Interviewer: How does a small protein cover exposed aromatic and aliphatic side chains while also satisfying the charges and backbone groups around them? That is the problem at this site on a bacterial molybdopterin synthase sulfur carrier subunit.

The target sequence is: MRVTVLFFGRLKELTGHPEHSIEFTDAPTIEHLFALYAARHPELAKYRSSVVASRNQEFTAWDTPLRSGDEVAFLPPVSGG

The starting minibinder, 83 residues long, is: SREQRRRLERILLRMFRHPKGFPEESLINVAFLVAYIDNPKLAAAFFDFVDRHVELDDDQIDVLVEVALRFSREEAEKIAARR

Backbone model:
Amino acid sequence: MRVTVLFFGRLKELTGHPEHSIEFTDAPTIEHLFALYAARHPELAKYRSSVVASRNQEFTAWDTPLRSGDEVAFLPPVSGG
Amino acid sequence: SREQRRRLERILLRMFRHPKGFPEESLINVAFLVAYIDNPKLAAAFFDFVDRHVELDDDQIDVLVEVALRFSREEAEKIAARR
Repeated sequence: MRVTVLFFGRLKELTGHPEHSIEFTDAPTIEHLFALYAARHPELAKYRSSVVASRNQEFTAWDTPLRSGDEVAFLPPVSGG
Repeated sequence: SREQRRRLERILLRMFRHPKGFPEESLINVAFLVAYIDNPKLAAAFFDFVDRHVELDDDQIDVLVEVALRFSREEAEKIAARR
């Protein structure tokens, strides 16, 4: 399974990736995908509750299973809270 | 970058036009992002999405009125009337 991950704003700065292709042997959720990047970039974990996720340009729940060819975007938090 | 900003705007515009599965807990974060981007076309799409698809509590109304005032008094009044 292969997915494309997009990071914007602060999330792009923390990960160093505006766009990244990643492969899995299983069927991860949106949350699992985010956690892989948070393991590599610990400061990313702080933003989990403030990040909005999209899957194929639609709103998505964090427990949504991914499919091969999915595009996941993590939308950046902005100040306010 | 400018290309990244345009890509983010296109994704958000599509999300607002295809609102299935909207997580209500994300409303305020999305509103702040819309204000930060400060693009009137995007803001209009967001407010139309809120009008058509989102139920608001009083705290959410207060935040959205403040965001809407950055773009349109008419939109802010419309949101305030939902109280």

Designer: Every structure here is computed, and every effect on binding is estimated from those modelled complexes rather than measured. Mutations are always in the binder, and each step is made from and compared with the best design so far, the current lead.

Interviewer: What comes of p.His18Lys with p.Asn29Lys?

Designer: The pair is predicted to bind more tightly and becomes the current lead. In a binder loop, His18 rests against target Glu58, and Lys18 keeps that contact while adding a salt bridge. On helix 2, Asn29 touches target Ser50, whereas Lys29 also reaches target Val52 and hydrogen bonds to the backbone of target Ser49. Lysine's long chain and charged tip plausibly suit both places, but the credit cannot be divided.

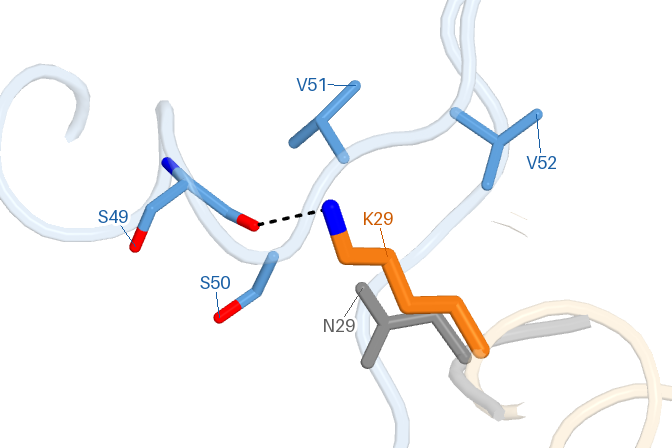
The p.Asn29Lys mutation beside target Ser49, Ser50, Val51 and Val52, with the old side chain gray, the new one orange and target residues blue. The close-ups each come from a single predicted structure, whose polar contacts are dashed; the discussion ignores those that don't recur across predictions.

Interviewer: And p.Phe22Glu, in the loop?

Designer: Predicted binding is about the same, so the lead stands. Binder Phe22 lies against target Phe59, which glutamate only grazes. The salt bridge from binder Lys18 also disappears, but binder Lys20 and Ser26 pick up target Glu58 and Phe59 respectively, which may compensate.

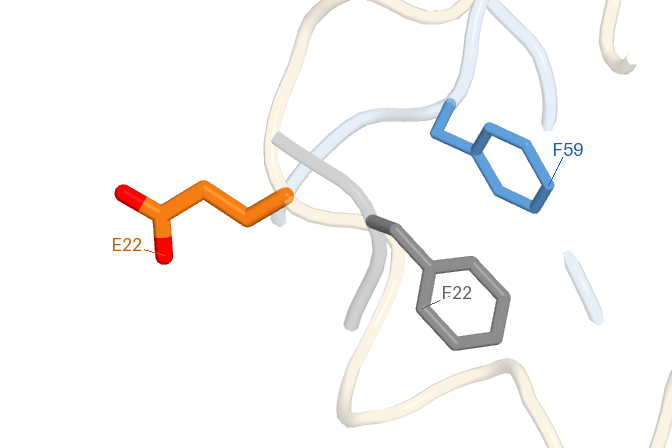
The p.Phe22Glu mutation beside target Phe59.

Interviewer: How about p.Lys18Leu with p.Phe49Tyr?

Designer: This variant is predicted to bind far more weakly and is dropped. Leu18 still touches target Glu58 but cannot pair with its charge. On helix 3, Phe49 meets target Phe59, while Tyr49 finds no lasting partner. Binder Met15 also loses its backbone hydrogen bond to target Gln57. Either mutation could contribute.

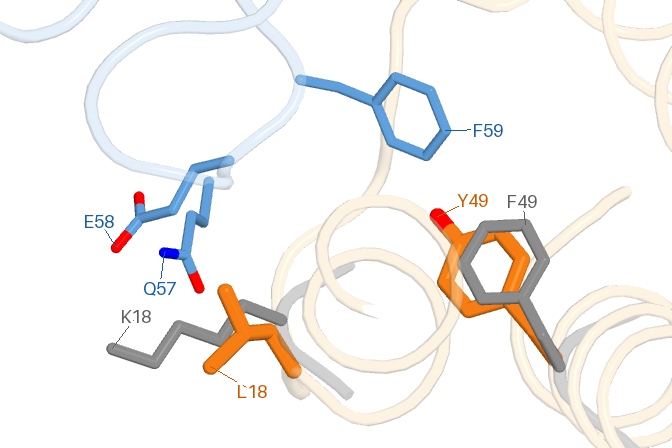
The p.Lys18Leu and p.Phe49Tyr mutations with target Gln57, Glu58 and Phe59.

Interviewer: What does p.Phe49Tyr do alone?

Designer: It is predicted to bind more weakly, so phenylalanine stays. Again position 49 leaves target Phe59, binder Met15 loses its backbone bond, and binder Leu12 loses its packing against target Leu75. The added hydroxyl probably fits poorly among nonpolar neighbours and disturbs them. The milder loss here suggests that p.Lys18Leu adds harm in the previous step.

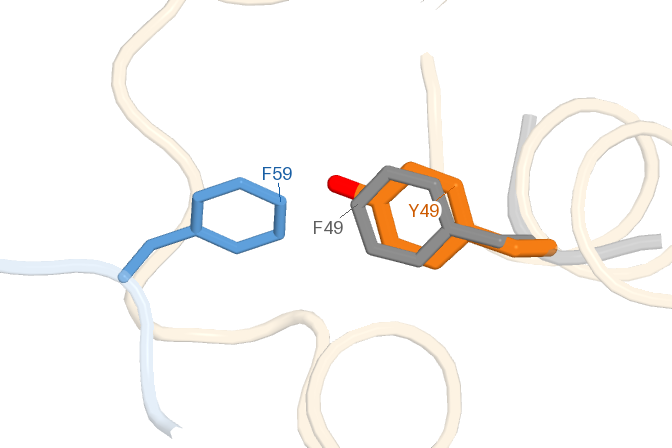
The p.Phe49Tyr mutation near target Phe59.

Interviewer: What follows from p.Phe22Tyr with p.Tyr36Glu?

Designer: The prediction hardly moves, and neither is kept. Tyr22 preserves the ring contact with target Phe59, so a hydroxyl seems acceptable in this loop. On helix 2, Glu36 touches target Val78 as tyrosine does, and binder Phe32 joins in. That contact apparently does not require a ring at position 36.

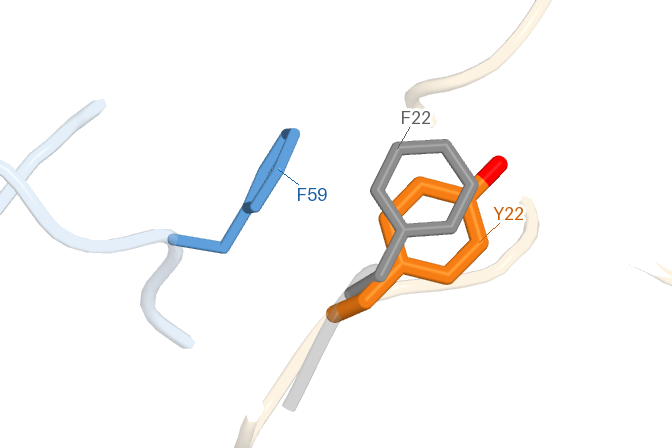
The p.Phe22Tyr mutation next to target Phe59.

Interviewer: And p.Leu8Tyr, on helix 1?

Designer: The design is predicted to bind more weakly, and Leu8 remains. Leucine sits against target Phe8 and Pro76. Tyrosine touches target Phe8, Leu75 and Val78 and hydrogen bonds to the backbone of target Pro76. Elsewhere, though, binder Leu33 leaves target Leu75, binder Lys18 loses its salt bridge, and binder Lys29 approaches the like charge of target Arg48. The larger ring may shift the whole interface, so local gains can mislead.

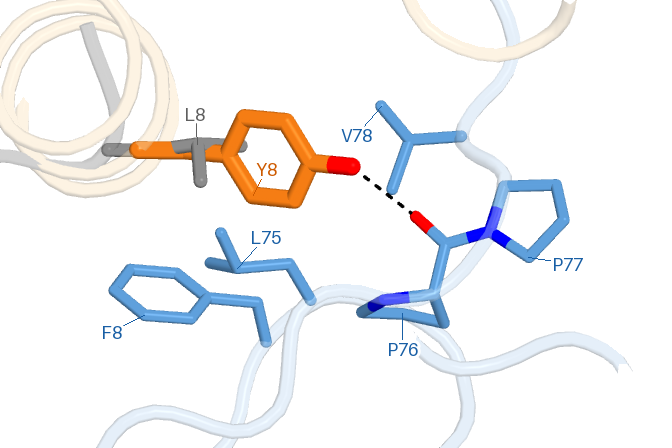
The p.Leu8Tyr mutation among target Phe8, Leu75, Pro76, Pro77 and Val78.

Interviewer: How does p.Phe22Asp fare?

Designer: It comes out level in predicted binding, leaving the lead unchanged. Like glutamate, aspartate gives up most of the contact with target Phe59, while binder Ser26 and Val30 now meet that ring. Neighbours seem able to cover for position 22.

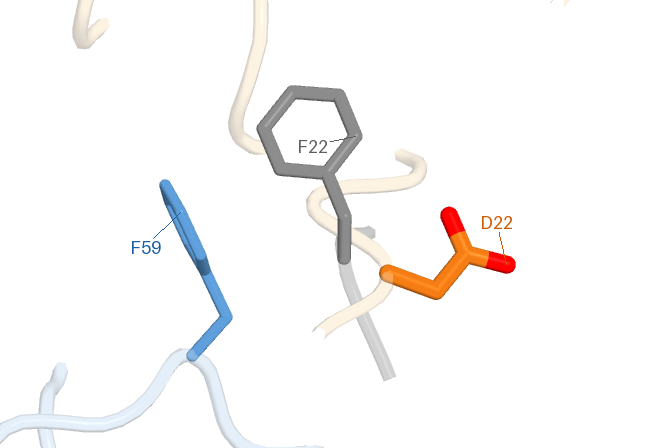
The p.Phe22Asp mutation with target Phe59.

Interviewer: What about p.Arg7Ala with p.Lys29Arg?

Designer: Together they are predicted to bind more weakly and are set aside. On helix 1, Arg7 lies across target Leu6 and Phe8 and forms a salt bridge with target Glu19. Alanine keeps only the Phe8 contact. Arg29 reproduces lysine's contacts with target Ser49, Ser50 and Val52. That makes the shortening at position 7 the likelier cause, although it is not isolated.

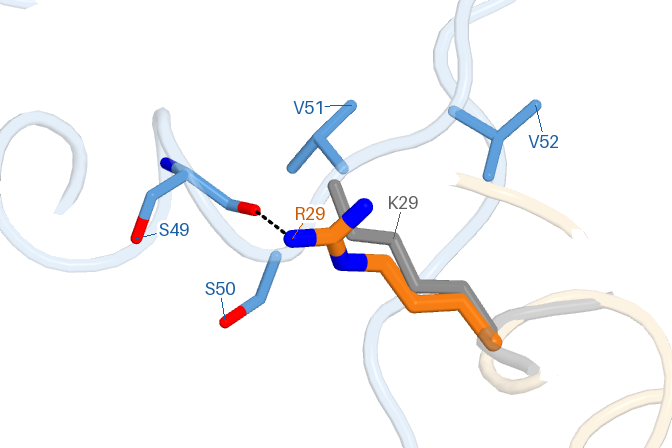
The p.Lys29Arg mutation beside target Ser49, Ser50, Val51 and Val52.

Interviewer: Where do p.Gln4Arg and p.Phe32Glu leave things?

Designer: Binding is expected to be much the same, so the lead holds. On helix 1, Gln4 touches target Phe8 and Lys12. Arg4 touches target Phe8 and Pro18 and hydrogen bonds to the backbones of target Phe7 and Pro18. Such bonds may merely replace ones made with water. On helix 2, position 32 only brushes target Val78 with either side chain.

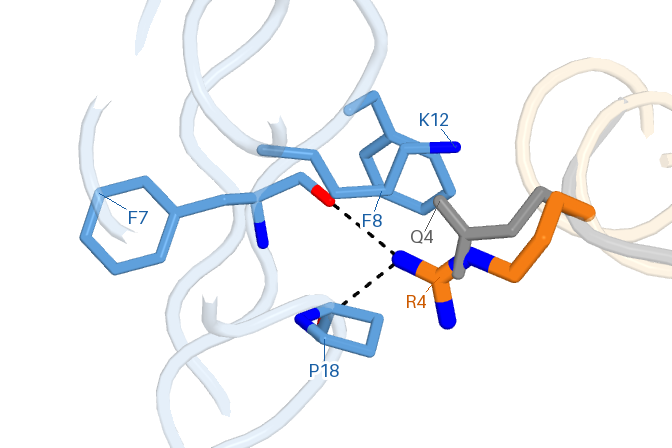
The p.Gln4Arg mutation with target Phe7, Phe8, Lys12 and Pro18.

Interviewer: And p.Pro23Gln, in the loop?

Designer: This one is predicted to bind more tightly and becomes the current lead, retaining both new lysines. Pro23 contacts target Phe59, whereas Gln23 lies against target Thr60 and Ala61. Binder Gly21 also gains a backbone-to-backbone hydrogen bond with target Thr60. Removing proline's constraint may let the loop settle along this stretch.

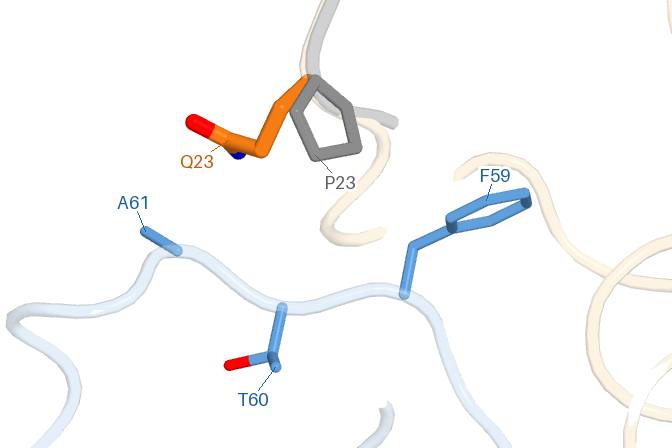
The p.Pro23Gln mutation beside target Phe59, Thr60 and Ala61.

Interviewer: What happens with p.Met15Asp and p.Phe22Asn?

Designer: The variant is predicted to bind far more weakly and is discarded. It has no reliable placement on the target, so its contacts cannot be read. In the lead, Met15 on helix 1 touches target Ser54, Gln57, Glu58, Phe59 and Leu75, while binder Phe22 shares the Phe59 ring. A short, charged aspartate probably suits methionine's enclosed position badly, though Asn22 may contribute.

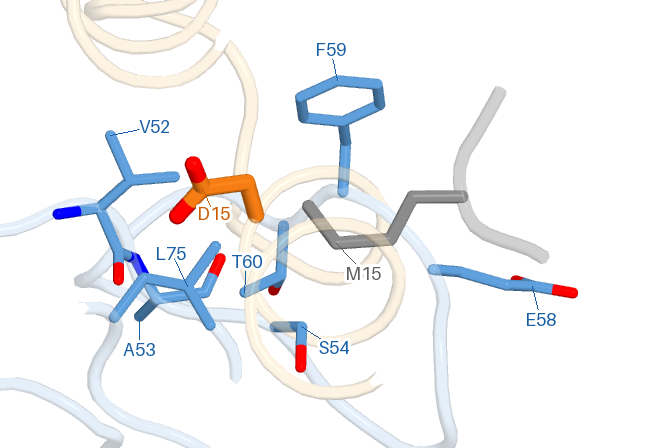
The p.Met15Asp mutation, overlaid on the earlier design's pose, among target residues including Ser54, Glu58, Phe59 and Leu75.

Interviewer: How about p.Arg7Tyr with p.Met15Phe?

Designer: These too are predicted to bind far more weakly, and neither carries forward. The model again gives no trustworthy arrangement. Tyrosine cannot reproduce the salt bridges that Arg7 makes with target Glu19 and Glu71 in this lead, and a rigid ring may not fit where methionine bends. Both explanations are inferences.

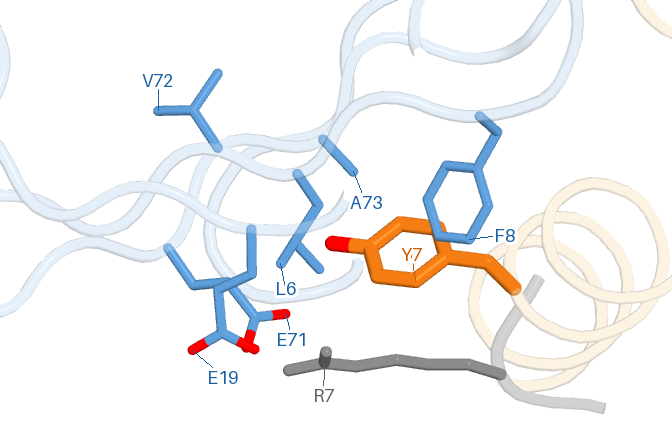
The p.Arg7Tyr mutation, overlaid on the earlier design's pose, near target residues including Leu6, Phe8, Glu19 and Glu71.

Interviewer: And p.Phe16Leu with p.Phe22Arg?

Designer: The pair is predicted to bind much more weakly, so the lead stays. Both phenylalanines contact target Phe59. Leu16, on helix 1, still does, but Arg22 has no stable contact, and binder Gly21 and Gln23 lose their hold on target Thr60. Since position 22 tolerates other replacements, the smaller Leu16 is a suspect, but arginine itself or the removal of both rings could be responsible.

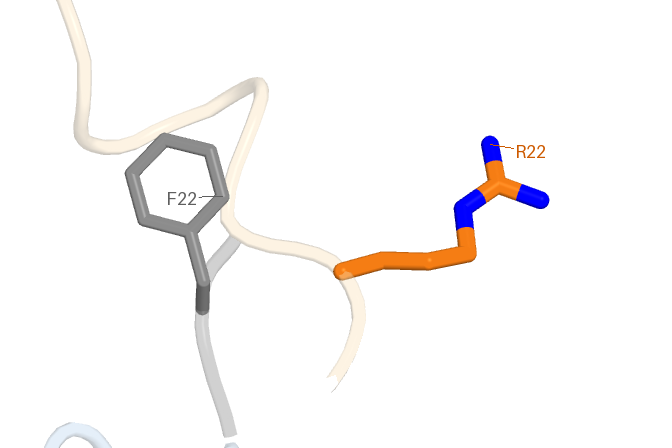
The p.Phe22Arg mutation, with the old binder overlaid on the new pose and no target residue near enough to draw.

Interviewer: What do p.Gln4Met and p.Lys29His give?

Designer: No appreciable change is predicted, and they are not adopted. Met4 keeps target Phe8 and trades target Lys12 for Pro18. His29 loses target Val52 but retains target Ser50 and the hydrogen bond to the target's Ser49 backbone. Donating that bond may matter more than carrying a full charge.

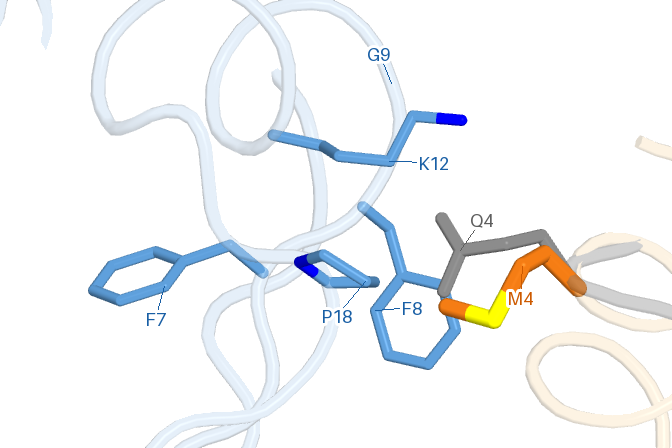
The p.Gln4Met mutation with target Phe7, Phe8, Gly9, Lys12 and Pro18.

Interviewer: What about p.Leu12His with p.Phe22Asn?

Designer: This combination is predicted to bind far more weakly and is left behind. Its position on the target is uncertain. In this lead, Leu12 on helix 1 only skims target Leu75, and the contact between binder Phe22 and target Phe59 looks dispensable in earlier steps, so contacts explain little. Histidine might disturb the binder's own packing, but asparagine is never tried alone.

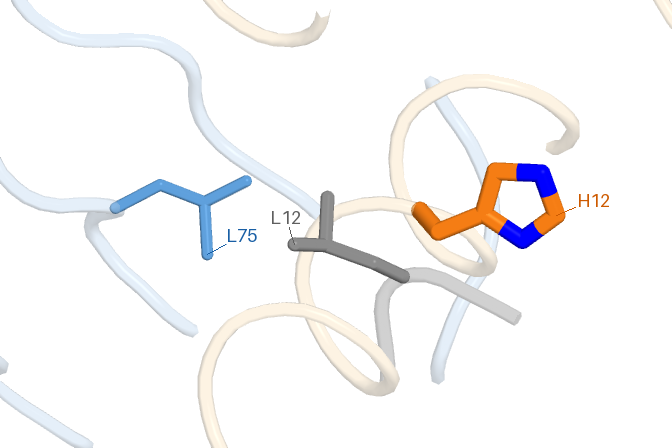
The p.Leu12His mutation, overlaid on the earlier design's pose, near target Leu75.

Interviewer: And p.Ser26Asp with p.Phe32Tyr, both on helix 2?

Designer: Predicted binding stays roughly where it is, as does the lead. Asp26 touches target Val52 just as serine does, and Tyr32 remains at the fringe of target Val78. Neither new polar group gains a bonding partner on the target, which may explain the indifference.

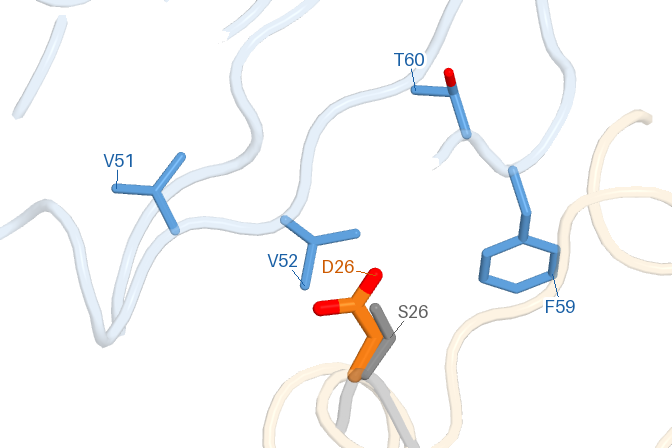
The p.Ser26Asp mutation with target Val51, Val52, Phe59 and Thr60.

Interviewer: How does p.Gln23Glu turn out?

Designer: It is predicted to bind about as tightly, and Gln23 is retained. Glutamate keeps target Ala61 but loses target Thr60, and the backbone bond from binder Gly21 goes too. The earlier gain may therefore owe more to removing proline or reaching target Ala61 than to that bond.

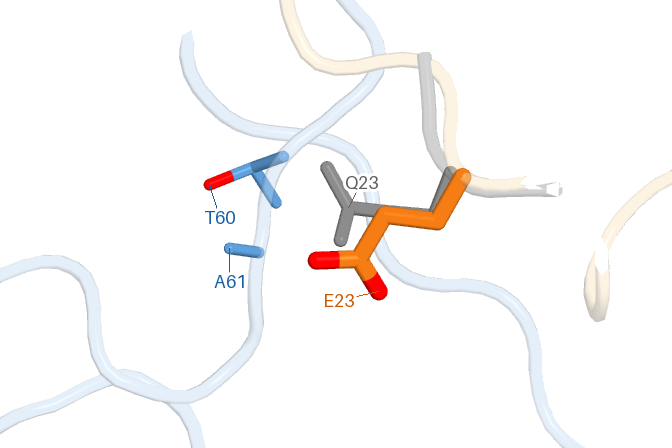
The p.Gln23Glu mutation beside target Thr60 and Ala61.

Interviewer: Which design is best overall?

Designer: The one carrying p.His18Lys, p.Pro23Gln and p.Asn29Lys. It is predicted to bind far more tightly than the start, and its interface is modelled with confidence.

Its sequence is: SREQRRRLERILLRMFRKPKGFQEESLIKVAFLVAYIDNPKLAAAFFDFVDRHVELDDDQIDVLVEVALRFSREEAEKIAARR

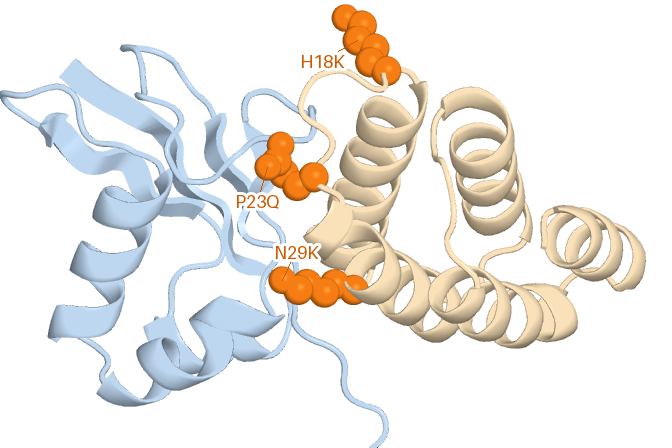
The whole final complex, with the target pale blue, the binder pale orange and the side chains that differ from the start as orange spheres.

Interviewer: So what does this target want from a binder?

Designer: The predictions favor closely fitted nonpolar side chains at the centre. Binder Leu8 and Ile11 cover target Phe8. A flexible Met15, with Phe16 and Phe49, gathers around target Phe59, and binder Leu33 covers target Leu75, Pro76 and Val78. Binder Ile11 and Leu33 are never varied, so their roles rest on contacts alone.

Around that centre, they favor long, positive side chains at binder positions 7 and 18, facing the target's glutamates, a hydrogen bond donor at 29 that reaches the backbone of target Ser49, and glutamine or glutamate over proline at 23. Binder positions 4, 26, 32 and 36 accept the replacements tried, and 22 accepts tyrosine or an acid.

The clearest thing to avoid is tyrosine at binder position 8 or 49. Paired mutations also argue, less directly, against removing the charge at 7 or 18, placing an acid or a ring at 15, putting histidine at 12, shrinking 16, or using asparagine or arginine at 22. In these predictions, a new contact is worth judging by what happens to the rest of the interface.